An arginine in a loop of the target, a capsular biosynthesis protein, is the most distinctive residue of the site examined here. The site also includes an aspartate-rich stretch and a largely hydrophobic helical patch, and a 93-residue minibinder addresses all three. Every structure and binding effect described below comes from computation, not from measurement.

Target sequence: MENETKTYVIDIDGTICTQCEGDTPDYSDAYPIRQRIEAINVLYDQGNTIVYCTARGMGRTSGNQIASTSLFYQQTSQQLTEWGVKFHQLYLGKPAGDVYIDDKAVNANDYFKN

Starting binder sequence: QLLIINESQFRQLVPVAVKMIKTIIKDMEKGKKKYVKILIKDLRNLVKVILKAIPQMPKKHPEIEKILKDLMKSKFDKEVLKEVKKKLEKALQ

In silico complex, binder last:
């Protein structure tokens, strides 16, 4: 039997780049975490589906997904391209929250440890 | 790129702009110059989205359109933002 490929749904800020601080972050200040990006690009090259999903802009738009996507999709997509990130899909409008509970979730720091 | 939204989604965007204006005014009064710069850029871009959506809406929105077009020609200073906030709030009633 062939090994099955997977779909990875991956956060951006604090996961593949530094978290911009403050109540109104400027995402142009984010700095890429090259080792994590390279590891995810290997998953991409192995035939897995790579999807990025981010809460960027949700705070300043009061949770409005259309506003956050309209304001930040192009900047985020261009930033991923400049960093050499390989991906199939990018979603903005992820609900912002302090805790995500999900049976498939893995903490990024645990996943990329070592 | 052209954003296609429905009337319900459009009606939610104007209150977002009002909230951004409120936050900008608050940050100006607190001297938070970096946040003000970021939010004015975001507000300008959101206003462009709203203005692009208006001709696609089933209803006409001439008062909101005029208010936002006048804002885009302005310097986005505190006095202009206070006046725009008042006008948008009245138009939403």
């Amino acid at each position: 039997m062939e090994n099955e490929t997977k779909t990875y749904v991956i956060d951006i800020d604090g996961t593949i780049c530094t978290q911009c601080e403050g109540d109104t972050p400027d995402y142009s200040d984010a700095y890429p975490i090259r080792q994590r990006i390279e590891a995810i690009n290997v998953l991409y090259d192995q035939g897995n589906t790579i999807v990025y999903c981010t809460a960027r802009g949700m705070g300043r738009t009061s949770g409005n997904q259309i506003a956050s996507t309209s304001l930040f999709y192009q900047q985020t997509s261009q930033q991923l391209t400049e960093w050499g990130v390989k991906f199939h899909q990018l979603y903005l409008g992820k609900p912002a929250g302090d805790v995500y509970i999900d049976d498939k979730a893995v903490n990024a720091n645990d996943y990329f440890k070592n | 790129q052209l954003l296609i939204i429905n009337e319900s989604q459009f009606r939610q965007l104007v209150p977002v702009a009002v909230k951004m204006i409120k936050t900008i005014i608050k940050d100006m009064e607190k001297g938070k110059k970096k946040y003000v710069k970021i939010l004015i850029k975001d507000l300008r871009n959101l206003v462009k989205v709203i203005l692009k959506a208006i001709p696609q809406m089933p209803k006409k929105h001439p008062e909101i359109e005029k208010i936002l077009k006048d804002l885009m020609k302005s310097k986005f200073d505190k006095e202009v933002l206070k006046e725009v906030k008042k006008k948008l709030e009245k138009a939403l009633q």

On binder helix 2, D42 forms a salt bridge with that arginine, target R60, while K34, Y35, I38 and L39 line the target's D23–D29 stretch and V49 meets target S70. On helix 1, Q9, L13, V16 and M20 run from target I66 and A67, past N64 and T61, to R60. This design is the first incumbent, the best so far, and each set of binder mutations is made in the current incumbent and compared with it.

The M20I design seemingly has lower predicted affinity than the incumbent. Methionine rests against target R60, whereas the shorter, branched isoleucine only grazes it, and binder L39 loses its contact with R60 too. A new hydrogen bond from binder K19 to the backbone of target G59 apparently does not offset the looser fit around the arginine.

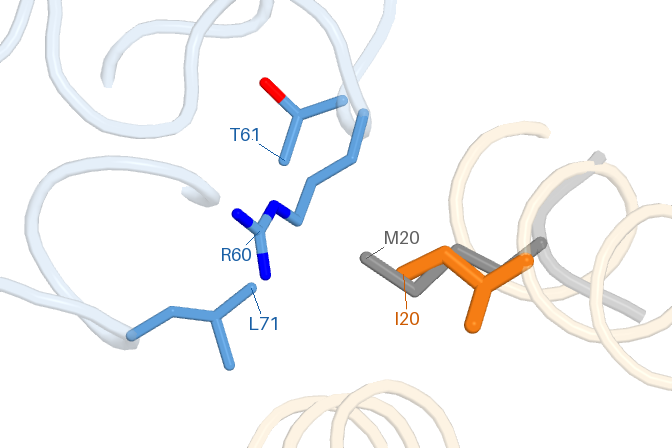
M20I beside target R60, T61 and L71, with the old side chain in gray, the new one in orange and target residues in blue. These views use one predicted model apiece and draw its polar contacts as dashes; only those that persist from model to model count as bonds in the text.

Per the model, I38Q/D42L probably impairs recognition of the target severely. Position 38 trades its packing against target T24 and D26 for a hydrogen bond to R60, and position 42 trades its salt bridge for nonpolar contact with target R60 and F72. Binder M20 and Y35 also lose packing. Either the missing charge or the loosened hold on the loop could be responsible.

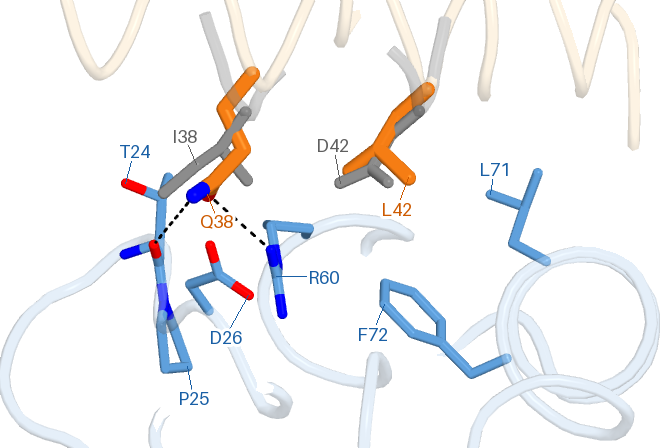
I38Q/D42L with target T24, D26, R60 and F72.

L3Q is expected to leave binding as is, so the incumbent stays. This binder loop leucine only brushes target I66 and S70, and glutamine keeps no lasting contact, while binder Q12 gains a hydrogen bond to target N64. Position 3 appears peripheral.

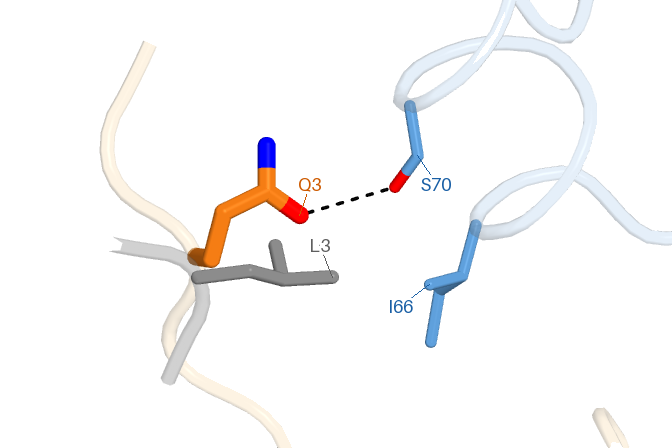
L3Q near target I66 and S70.

Introduced into the incumbent, K19L/D42W produces a large loss in predicted binding. Beforehand, K19 skims target S62 and D42 pairs with target R60. The mutant cannot be placed reliably on the target, so its contacts are unknown. Replacing the arginine's charge partner with a bulky ring is a plausible cause, although K19L may contribute.

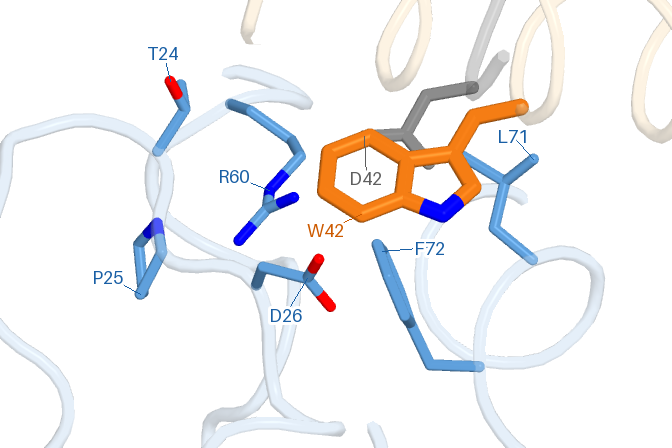
D42W with target residues including R60, L71 and F72.

Modelled binding after L39Q is weaker. Leucine lies against target T24 and R60, whereas glutamine offers a hydrogen bond to T24, and binder M20 loses its packing with R60. The polar bond seems a poor substitute for a nonpolar side chain spanning both target residues.

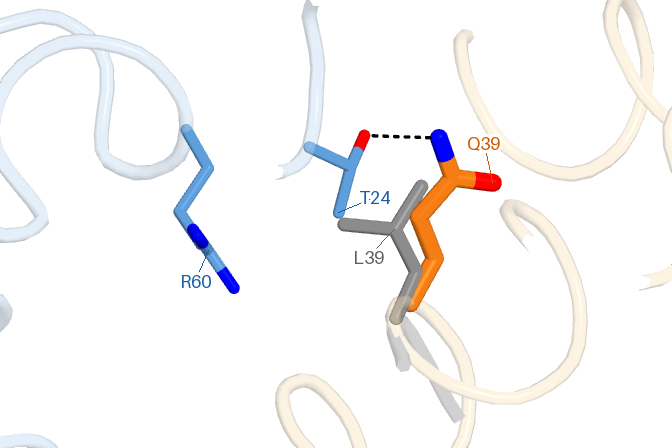
L39Q with target T24 and R60.

The computed affinity of the K34H/I38W design appears far below that of the incumbent. The mutations remove the lysine that pairs with target D29 and the isoleucine seated on target T24 and D26. No dependable bound arrangement emerges, so crowding by tryptophan and loss of the charge pair remain conjectures.

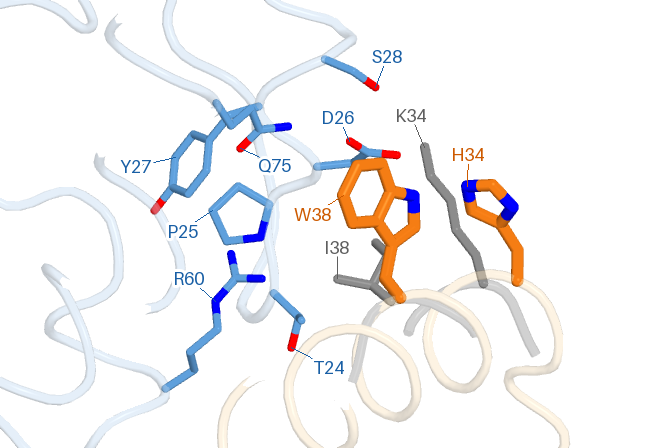
K34H/I38W laid onto the earlier design's pose, with target T24 through S28, R60 and Q75.

According to the model, L13A/V16G probably does major harm to recognition. L13 covers target I66 and A67, and V16 covers target T61 and N64, but their small replacements scarcely reach the surface. Binder L3 and Q12 gain contacts, while I5, M20 and K34 lose theirs. Lost hydrophobic bulk is a likely cause, and glycine may also destabilize helix 1.

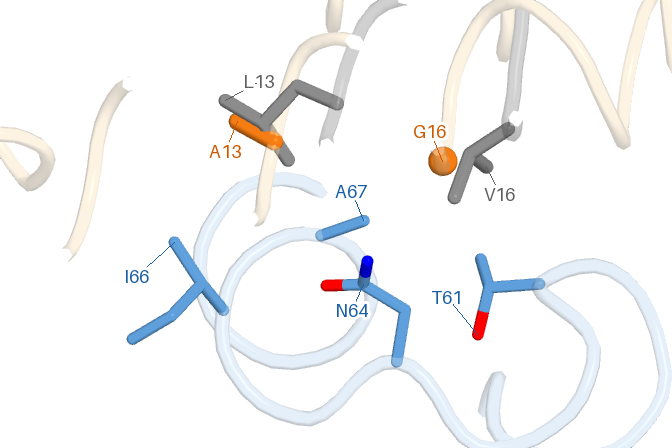
L13A/V16G facing target T61, N64, I66 and A67.

Y35M/N45R is expected to weaken binding greatly. Methionine gives up the tyrosine's hydrogen bond to the backbone of target D23 and most of its contact with T24. Arginine lies against target L71 and bonds to its backbone, where asparagine made only glancing contact, and binder M20 loses its packing with target R60. The added contacts bring no net benefit, and the loss cannot be assigned to either mutation alone.

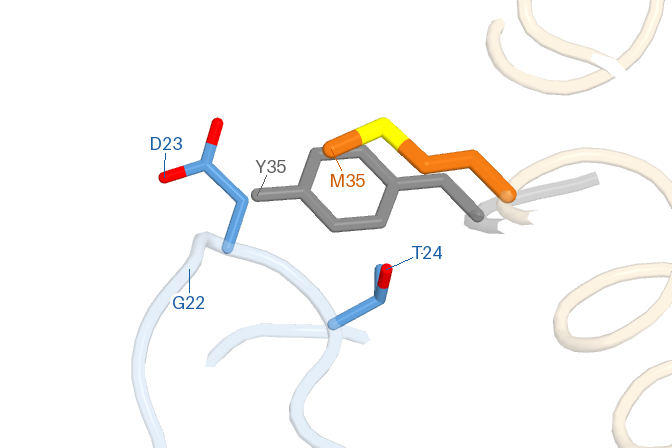
Y35M beside target G22, D23 and T24.

Placed in the incumbent, I38N produces a steep drop in predicted binding. Asparagine hardly reaches target D26 and no longer sits on T24. Binder Y35 also loses its packing with target T24, as do binder M20 and L39 with target R60. This single mutation suggests that the hydrophobic isoleucine both fits the loop and keeps neighboring side chains seated.

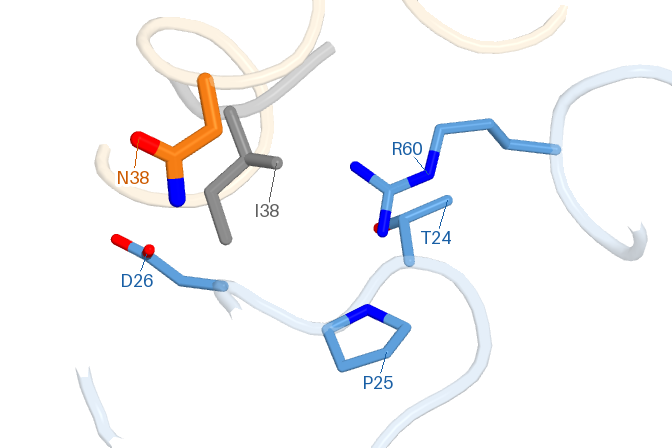
I38N with target T24, P25, D26 and R60.

Computed binding after V49S is about the same, and the mutation is not kept. Serine replaces nonpolar contact with target S70 by a hydrogen bond, seemingly an even trade. Elsewhere, binder L3 takes over from I5 against target I66, binder Y35 adds contact with target D23, and binder M20 loses its packing with target R60. That last contact therefore appears dispensable.

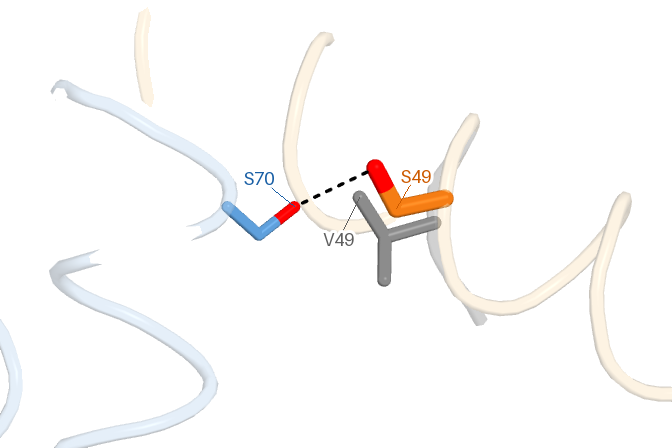
V49S opposite target S70.

The K34R/N45G design seemingly has higher predicted affinity, and it becomes the incumbent. Lysine forms a salt bridge with target D29 alone, whereas arginine engages both D26 and D29. Glycine, like asparagine before it, only grazes target L71. The broad guanidinium group suits neighboring carboxylates and may explain the gain, but its effect is not separated from that of N45G.

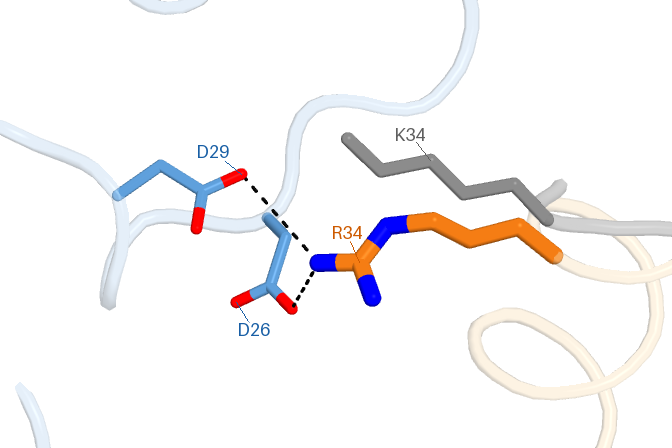
K34R with target D26 and D29.

Per the model, P15Q probably enhances recognition, and it is carried forward with K34R/N45G. Neither residue at position 15 touches the target consistently, so contacts do not explain the gain. Proline lacks the backbone amide hydrogen used in helical bonding, and replacing it may steady helix 1.

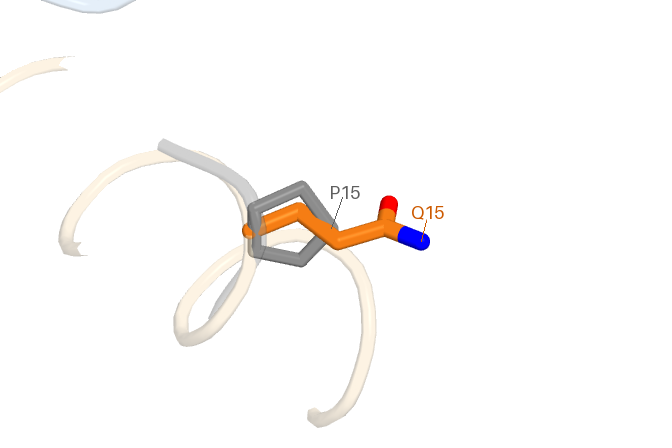
P15Q, with no target residue near enough to be drawn.

Y35D is expected to leave binding essentially unchanged and is not adopted. Aspartate still lies against target T24 but loses the hydrogen bond to the D23 backbone, while binder K32 gains a salt bridge with target D23, perhaps in compensation. The aromatic ring appears unnecessary in this background.

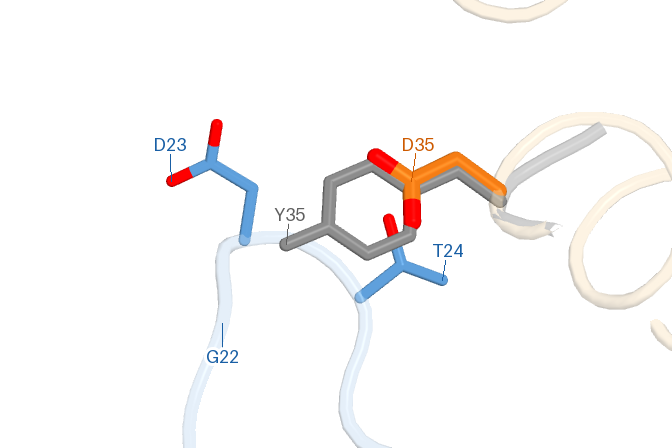
Y35D beside target G22, D23 and T24.

Introduced into the incumbent, D27Y/L46W produces a large loss in modelled binding. Both original residues make only marginal contact, binder D27 with target T24 and binder L46 with target A67 and L71. The mutant's position on the target is too uncertain to interpret. Tryptophan may be too large to fit beside the target helix, but D27Y could also matter.

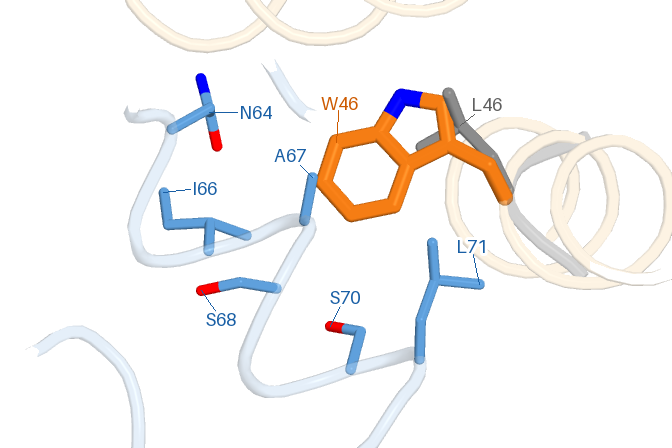
L46W laid onto the earlier design's pose, near target A67, S70 and L71.

Predicted binding after K52N is about the same, so the incumbent stands. Neither lysine nor asparagine holds a persistent contact with the target, consistent with a position outside the interface.

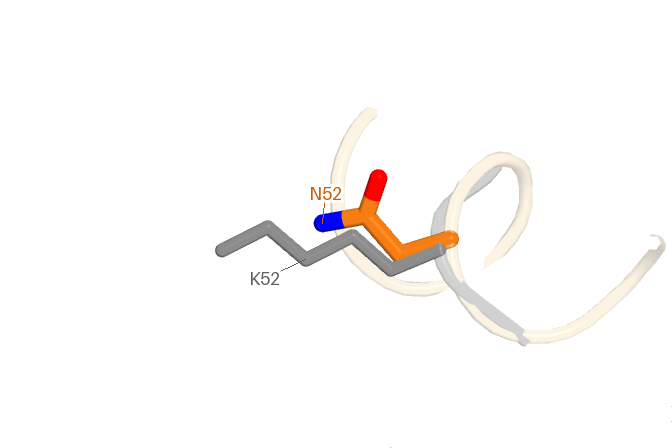
K52N, with no target residue within drawing distance.

Compared with the incumbent, the Q12H/K19H design appears to have much lower computed affinity. Position 12 skims target N64 before and after, and position 19 keeps a faint contact with target S62 while adding another with R60. These small changes do not account for so large a loss.

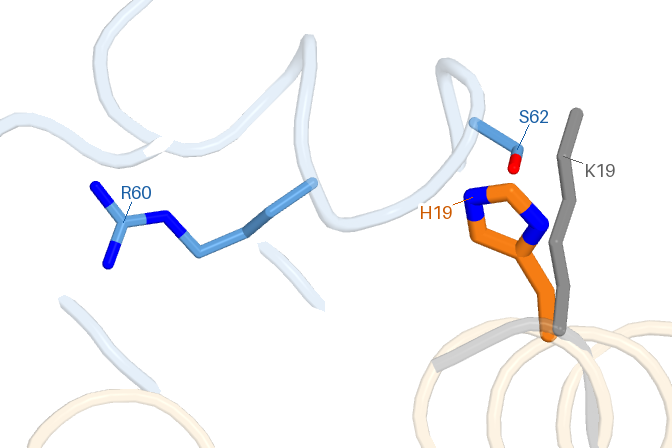
K19H near target R60 and S62.

In the model, L3A/I38S probably impairs recognition sharply. Alanine loses a marginal contact with target I66, and serine only brushes target T24 and R60, where isoleucine sat firmly on T24 and D26. Binder Y35 loses its hold on target D23 and T24, and binder L39 its packing with target R60. The earlier L3Q and I38N designs point to position 38 as the likelier cause, though this pair does not isolate it.

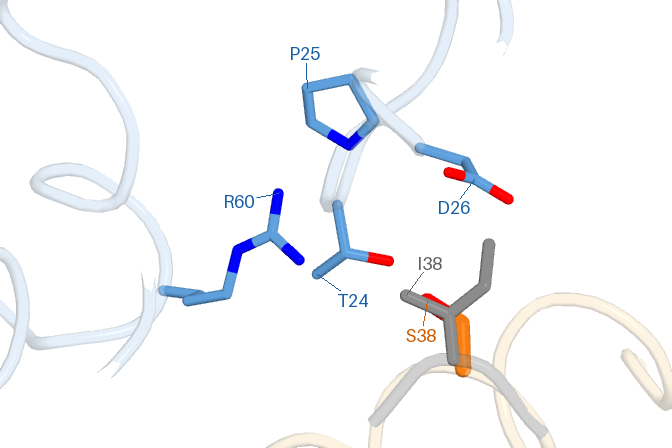
I38S with target T24, P25, D26 and R60.

The best design overall is P15Q/K34R/N45G. It is predicted to bind far better than the starting design, and its interface is modelled with confidence.

Final binder sequence: QLLIINESQFRQLVQVAVKMIKTIIKDMEKGKKRYVKILIKDLRGLVKVILKAIPQMPKKHPEIEKILKDLMKSKFDKEVLKEVKKKLEKALQ

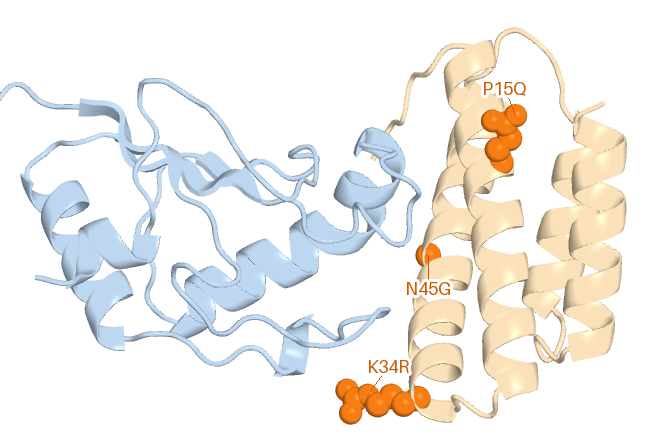
The final complex, with the target in pale blue, the binder in pale orange and side chains that differ from the start as orange spheres.

For this target, the predictions favor a binder helix that combines aliphatic packing with matched charges. Binder I38 and L39 supply the packing against target T24, D26 and R60, and a polar replacement at either position is enough to weaken predicted binding. An aspartate at binder position 42 complements target R60, and an arginine at 34 spans target D26 and D29, although both preferences rest on paired mutations, with R34 accompanied by G45. On helix 1, the predictions favor hydrophobic side chains the size of L13 and V16 over target T61, N64, I66 and A67, and glutamine rather than proline at binder position 15.

Binder positions 3, 35, 49 and 52 each tolerate the polar replacement tried alone there. The predictions argue against exchanging the central nonpolar contacts for hydrogen bonds and, on the evidence of paired mutations, against removing the charge at 42, shrinking 13 and 16 together, or placing tryptophan at 38, 42 or 46. They also disfavor the combinations Y35M/N45R and Q12H/K19H.